Side-chain swaps in a minibinder against an archaeal FAD synthase

The starting design is a 91-residue minibinder that meets FAD synthase from a Candidatus Bathyarchaeota archaeon with helices on one side and a short strand on the other. All structures and binding effects described here come from prediction, not from experiments at the bench.

Target sequence: MLFMAPIEAGMEKKCKVALTTGVFDIIHPGHIRFLEEAKRLAGRDGRLVVIVARDIIVRKNKGRMPLFKARDRALMVSKLKPVDTVYVGRRGDLEKNIEFFIKKIKPDVIVFGYDQDDVMRKTIKVLERLGLNTKVVKMRKFYNVSSSKIIGKIKGF

Starting binder: MTKAERIAKELNDILAAGEPDAMERIVAVLRSLSDEDREELEATEAWAAFMRGLVQKFGENGYKDDKPGSPSDRPHIDDDGDFRIDRAYAR

The predicted pose of the binder on its target:
């Protein structure tokens, strides 16, 4: 009796890919819970891909540089158990970059945090424009002490 | 020791001490640095050691990879020019 090779089974079955994006500057347990849930949405044999926002994009959107540079944030995220692949995002137009990574990664589900309504709305617009039926999931808040509260206690330059 | 090496040593000392306020102190040090100081700091071997230790700390109690030995994750630039890191361990 010949067992089907895992590669052939995976190719025919098509393992699911979950995609999420974020700053992930000071990682806390809420981030961990979020990434675990995002990985679960890709299923047992699925993969979780994370896009870490570039410093300049974070500064433009938040008015302040992140604590860690994008490549360091990517490195830290890459060590977290649920994460399979990390990209540093691209500079420039957010919607064009969303479109690029959707085409590159071809995710089955795109996951947003409770506070990512704007990027989620833009992503839905891109999916509609591309004629894609990619699932979009918005996660609830996972309670913890937030990065904002921790950073707010420490006055930085 | 250079200024960058002194800063990296301070960060490593804070991490090693393991006090409850370690992250707040690390944030304060990093927030105080000019862009030039940050660039010089990040070029040191001590900074690489600090980052490995910080990632290990996040991995404690269920965050870390269960496999022994050095992680084999390697940052690289892919065919599209994007910086990426793939987990190298078997899943």
């Amino acid at each position: 009796m010949l067992f089907m090779a895992p590669i052939e089974a995976g190719m025919e079955k098509k393992c699911k890919v979950a995609l999420t994006t974020g700053v992930f500057d000071i990682i806390h347990p809420g981030h961990i819970r979020f990434l675990e849930e995002a990985k679960r949405l890709a299923g047992r044999d699925g993969r979780l891909v994370v896009i870490v926002a570039r410093d300049i994009i974070v500064r433009k959107n938040k008015g302040r540089m992140p604590l860690f540079k994008a490549r360091d944030r990517a490195l830290m995220v890459s060590k977290l158990k649920p994460v399979d692949t990390v990209y540093v995002g691209r500079r420039g137009d957010l919607e064009k970059n969303i479109e690029f990574f959707i085409k590159k990664i071809k995710p089955d589900v795109i996951v947003f945090g409770y506070d990512q309504d704007d990027v989620m709305r833009k992503t839905i617009k891109v999916l509609e424009r591309l004629g894609l039926n990619t699932k979009v999931v918005k996660m609830r808040k996972f309670y913890n002490v937030s990065s904002s509260k921790i950073i707010g206690k420490i006055k930085g330059f | 020791m250079t200024k960058a090496e002194r800063i990296a040593k301070e960060l490593n000392d804070i991490l090693a001490a393991g006090e409850p306020d370690a992250m707040e102190r690390i944030v304060a040090v990093l927030r105080s640095l000019s862009d030039e100081d940050r660039e010089e700091l990040e070029a040191t071997e001590a900074w690489a050691a600090f980052m490995r230790g910080l990632v290990q700390k996040f991995g404690e109690n269920g965050y870390k990879d269960d496999k022994p030995g050095s992680p084999s994750d390697r940052p690289h630039i892919d065919d599209d020019g994007d910086f990426r890191i793939d987990r190298a361990y078997a899943r």

The binder's second and fourth helices cover a hydrophobic patch formed by target Ile26, Ile27, Leu67, Phe68 and Met76. Its second strand pairs with the target's strand, with binder Phe83 and Ile85 making backbone hydrogen bonds to target Val88 and Val86. Nearby, binder Asp78, Asp80 and Asp82 gather around target Lys104. Each trial is compared with the parent sequence, meaning the best design so far.

1. M23Y + D80N. Binder Met23, in the second helix, only grazes target Ile26, while loop residue Asp80 touches target Arg90 and Phe100 and forms a salt bridge with Lys104. Predicted affinity holds level, and the parent sequence stays. Tyr23 lies against target Ile26 and Ile151 and hydrogen-bonds to the Ile27 backbone, while Asn80 trades the salt bridge for a hydrogen bond. The two effects may be small, or may cancel.

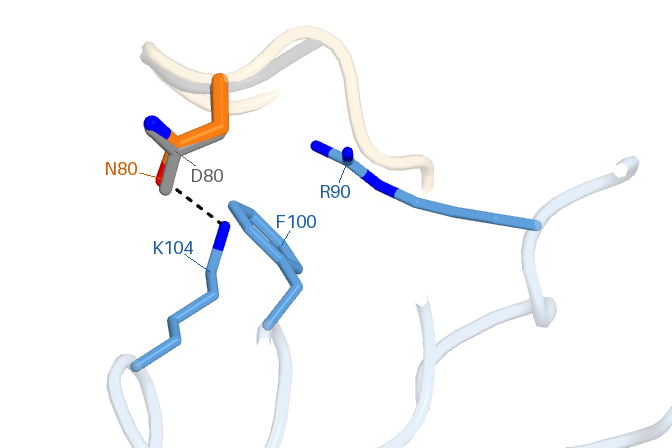
D80N beside target Arg90, Phe100 and Lys104, with the old side chain gray, the new one orange and target residues blue. In every panel, a dashed line is a polar contact in that particular model; the description keeps to bonds found in a majority of the models.

2. D78E + R84M. On the binder's strands, Asp78 pairs with target Lys104, and Arg84 rests on and hydrogen-bonds to target Tyr87. Predicted affinity falls, so both swaps are dropped. Neither new side chain keeps a lasting contact, the binder shifts, and its Asp80 also lets go of the target. Glutamate may be too long for its place, and methionine cannot donate arginine's hydrogen bond, but their shares cannot be separated.

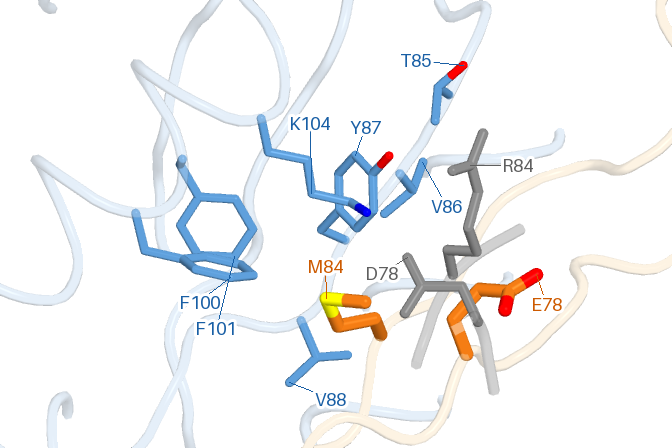
R84M and D78E with target residues including Tyr87, Phe100 and Lys104.

3. S32T + D82E. Binder Ser32 has no regular partner on the target, whereas Asp82 bridges target Arg90 and Lys104 and touches Tyr87 and Phe101. The pair lowers predicted affinity and is discarded. Thr32 stays off the interface, and Glu82 keeps the Arg90 salt bridge but loses the one to Lys104. The shorter aspartate probably fits better between the two charges, though the swap is not tested alone.

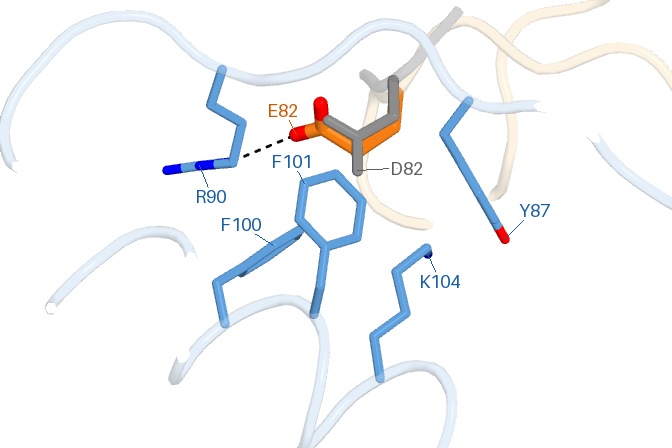
D82E among target Tyr87, Arg90, Phe100, Phe101 and Lys104.

4. M51L. Binder Met51, in the fourth helix, sits against target Phe68 and Asp72. Predicted affinity rises sharply, and this becomes the parent sequence. Leu51 keeps both contacts and adds target Met76, which binder Phe58 gives up, while binder Trp47 gains a hydrogen bond to target Asp72. The branched, less flexible leucine likely fills this hydrophobic patch more snugly and settles the helix against it.

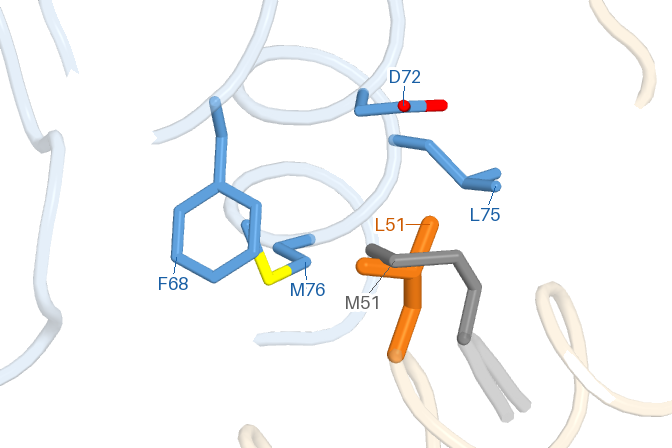
M51L facing target Phe68, Asp72, Leu75 and Met76.

5. R31W. Binder Arg31, in the second helix, lies along target Leu67 and hydrogen-bonds to the Met65 backbone, despite the nearby positive charge of target Arg64. Predicted affinity falls and the arginine stays. Trp31 contacts target Ile151 and Lys155 instead, abandoning the loop around Met65. Holding that loop seems to be worth more than the new hydrophobic contact.

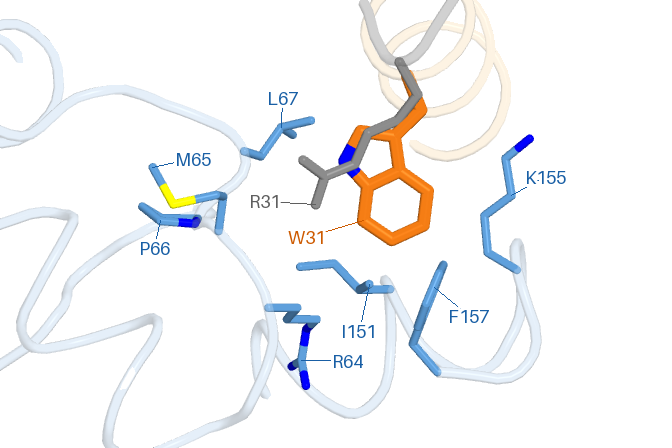
R31W with target residues including Arg64, Met65, Leu67, Ile151 and Lys155.

6. K64R. Binder Lys64, in a loop, hydrogen-bonds to the backbone of target Ser78 and Lys79 and leans on Lys79, Leu80 and Lys81. Predicted affinity rises, and the swap joins the parent sequence. Binder Arg64 keeps both hydrogen bonds and the Lys81 contact, though its charge lies near target Lys79. No added contact explains the gain; the guanidinium group may simply engage the backbone carbonyl at this helix end better than an amine does.

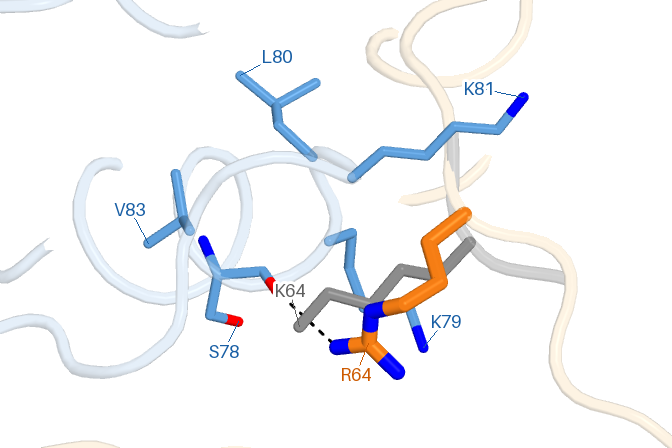
K64R next to target Ser78, Lys79, Leu80 and Lys81.

7. D73R. In the parent sequence, binder loop residue Asp73 only brushes target Ser78 and Lys79. The result is a fall in predicted affinity, and the swap is set aside. Arg73 hydrogen-bonds to the target Ser78 backbone, but binder Arg64 loses its own bond there and binder Asp66 loses a salt bridge to target Lys79. The two arginines probably compete for one site, in an area that is already positive.

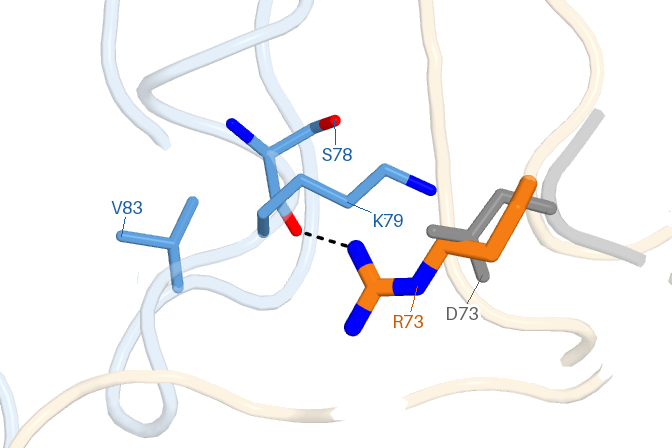
D73R near target Ser78, Lys79 and Val83.

8. E40A + F58Y. Binder Glu40, in the third helix, has no consistent target contact, and Phe58, in the fourth, skims target Ile27, His28 and Pro29. Predicted affinity rises, and both swaps are carried forward. Ala40 remains off the interface and Tyr58 skims the same three residues. The contacts do not explain the improvement, and neither swap can be credited alone.

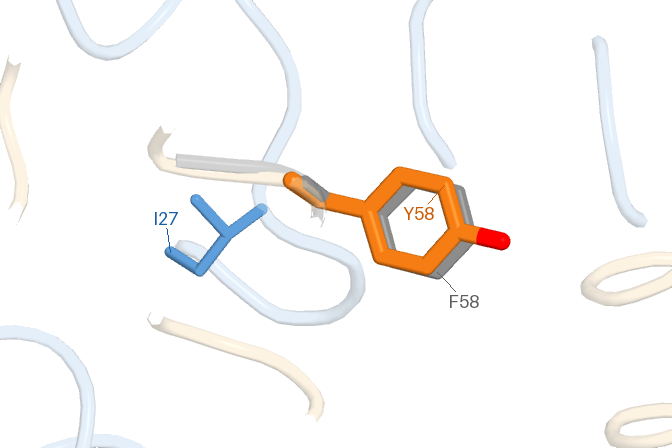
F58Y beside target Ile27.

9. V55I + Y63T. Binder Val55, in the fourth helix, rests on target Met76 and Leu80, and loop residue Tyr63 lies against target Lys79. Predicted affinity falls steeply, so neither is kept. Ile55 reaches target Ile27 and Lys79 as well, but Thr63 makes only glancing contact and binder Leu54 loses target Met76. Removing the aromatic ring, crowding the helix or both could be responsible.

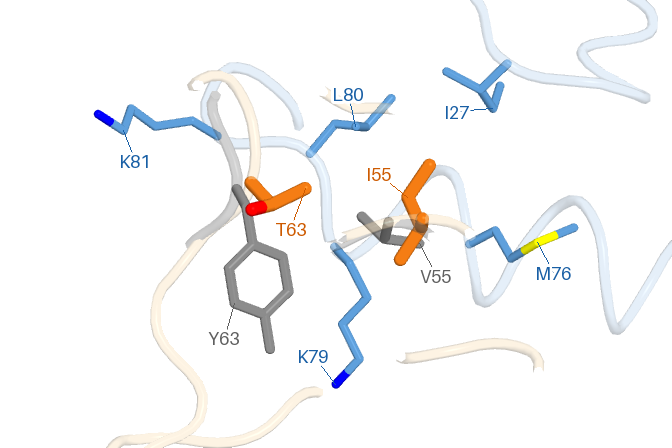
V55I and Y63T with target Ile27, Met76, Lys79, Leu80 and Lys81.

10. G59A. Binder Gly59, in the fourth helix, is at the edge of contact with target Ile27, Ile32 and Leu80. Predicted affinity is about unchanged, and the parent sequence stands. The new methyl group touches target Ile32, so there appears to be room for it but little to gain.

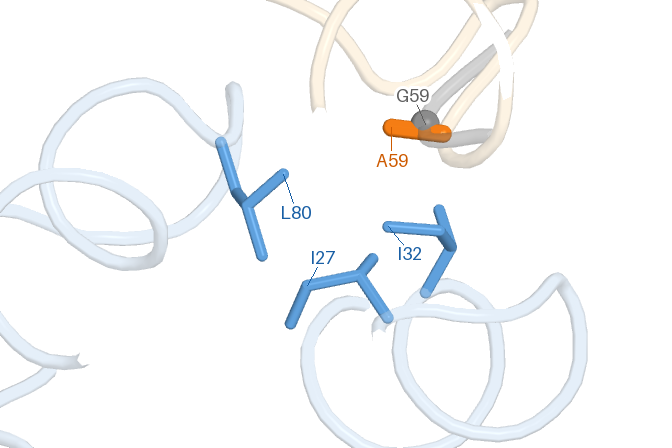
G59A near target Ile27, Ile32 and Leu80.

11. Y63E. This swap replaces the binder ring that lies against target Lys79. Predicted affinity falls, and the tyrosine is retained. Glu63 forms no salt bridge with target Lys79 or Lys81, and binder Asn61 loses its backbone hydrogen bond to the latter. Together with trial 9, this suggests that a broad ring against the lysine supports the binder's loop better than a small polar or acidic side chain.

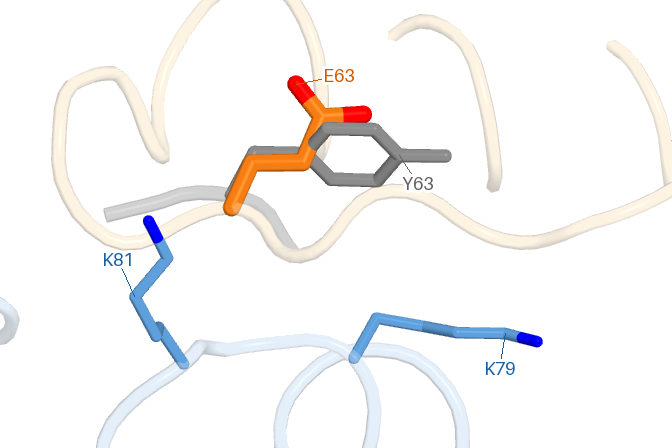
Y63E alongside target Lys79 and Lys81.

12. E24Y. Binder Glu24, in the second helix, touches target Ile154. Predicted affinity hardly moves, and the swap is not adopted. Tyr24 keeps that contact and adds target Lys153, but extra surface at this rim of the interface seems to count for little.

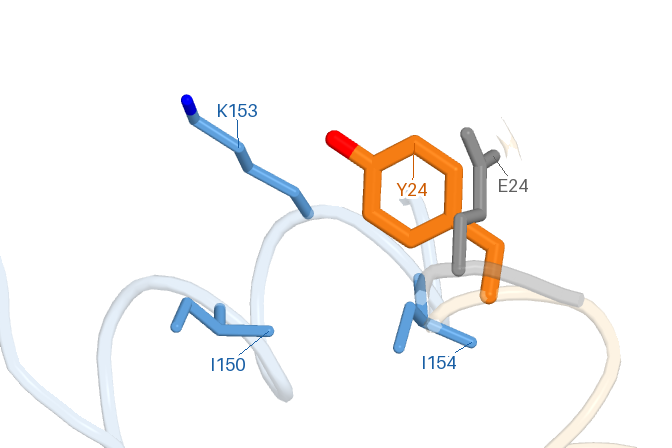
E24Y by target Ile150, Lys153 and Ile154.

13. R38F + R64Q. Binder Arg38, in the third helix, hydrogen-bonds to the backbone of target Leu67, and binder Arg64 bonds to that of target Ser78 and Lys79. A large fall in predicted affinity follows, leaving the parent sequence in place. Phe38 scarcely reaches target Leu67, Gln64 retains only the Lys81 contact, and binder Glu42 loses its salt bridge to target Lys69. Losing backbone anchors at two separate sites is the likely cause, though the cost of each is unknown.

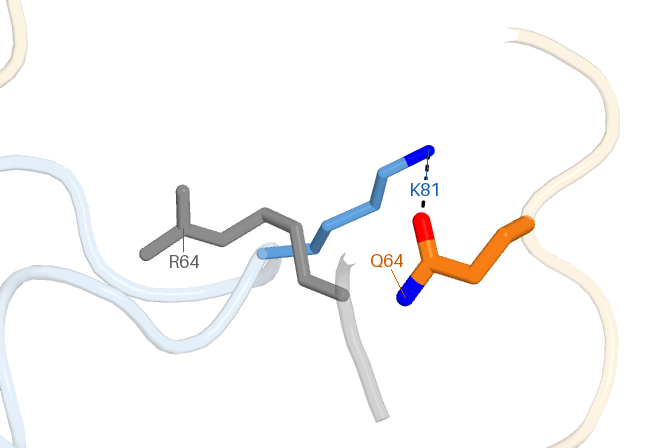
R64Q near target Lys81, with the old binder laid onto the new pose.

14. V27R. Binder Val27, in the second helix, sits between target Leu67 and Ile154. Predicted affinity stays much the same, so valine remains. Arg27 keeps the Leu67 contact but not Ile154. The hydrocarbon stretch of arginine may stand in adequately for valine here.

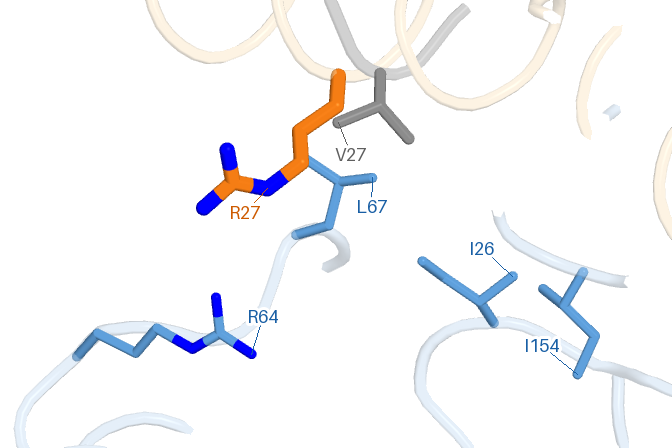
V27R among target Ile26, Arg64, Leu67 and Ile154.

15. F50Y + E60S. Binder Phe50, in the fourth helix, lightly touches target Phe68, as loop residue Glu60 does target Pro29. Predicted affinity falls heavily and both swaps are rejected. Tyr50 still grazes target Phe68 and Ser60 loses touch, changes too small to explain the result. Binder Arg31, however, loses its hold on target Met65 and Leu67, which hints at an indirect disturbance of the helices.

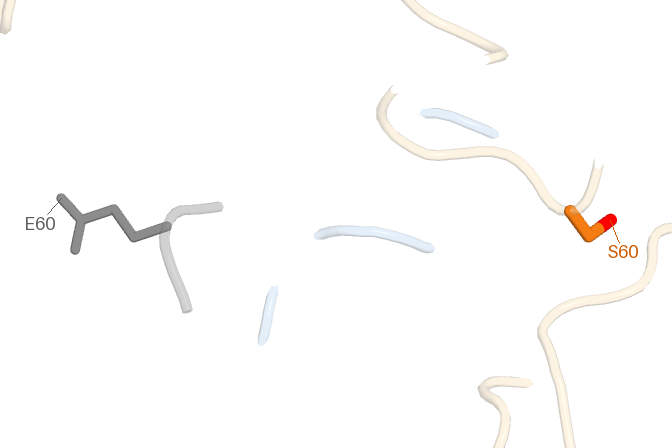
E60S with the old binder laid onto the new pose and no target residue close enough to be drawn.

16. R31E + F83M. Binder Arg31 holds the target loop from Arg64 to Leu67, and strand residue Phe83 lies against target Arg71 and Val88. Predicted affinity falls, and the parent sequence is kept. Met83 preserves the phenylalanine's contacts and strand pairing, while Glu31 leaves the loop for a salt bridge with target Lys155. The resemblance to trial 5 points toward the loss of binder Arg31, although Met83 may contribute.

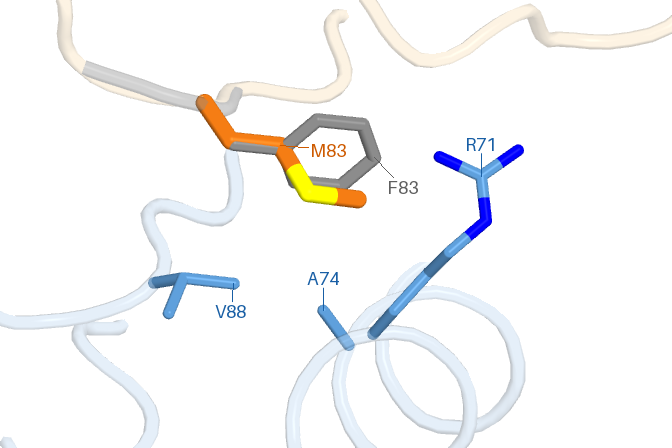
F83M with target Arg71, Ala74 and Val88.

The best design overall comes from trial 8 and carries E40A + M51L + F58Y + K64R. Its predicted affinity is far above that of the start, and its interface is modelled with confidence.

Final binder: MTKAERIAKELNDILAAGEPDAMERIVAVLRSLSDEDREALEATEAWAAFLRGLVQKYGENGYRDDKPGSPSDRPHIDDDGDFRIDRAYAR

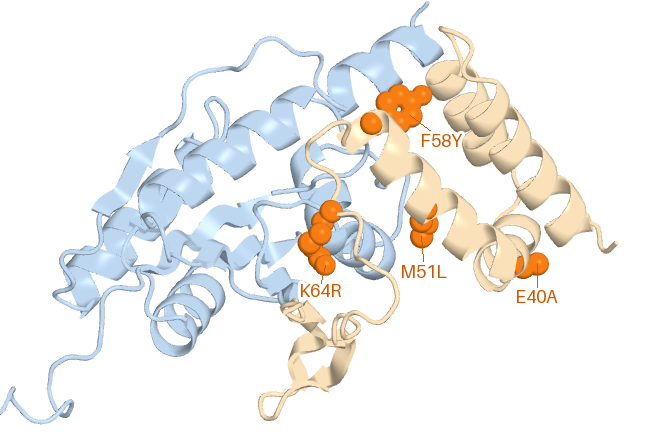
The whole final complex, with the target pale blue, the binder pale orange and side chains that differ from the start as orange spheres.

Against this target, the predictions favor a close-fitting hydrophobic helix face over target Phe68, Met76 and Leu80, with leucine at binder position 51 giving the clearest gain and Leu54 and Val55 beside it. They favor arginines that reach exposed target backbone: binder Arg31 to Met65, binder Arg64 to Ser78 and, less certainly, binder Arg38 to Leu67. An aromatic ring at binder position 63 suits target Lys79. Along the target's strand, the models retain the pairing made by binder Phe83 and Ile85, with Arg84 on target Tyr87, and appear to prefer short aspartates at binder positions 78 and 82 facing target Lys104.

Binder positions 24, 27 and 59 accept the swaps tried without predicted benefit. The predictions weigh against a second arginine competing for target Ser78, against lengthening those aspartates, and against trading a hydrogen bond to the target's backbone for contacts at the rim.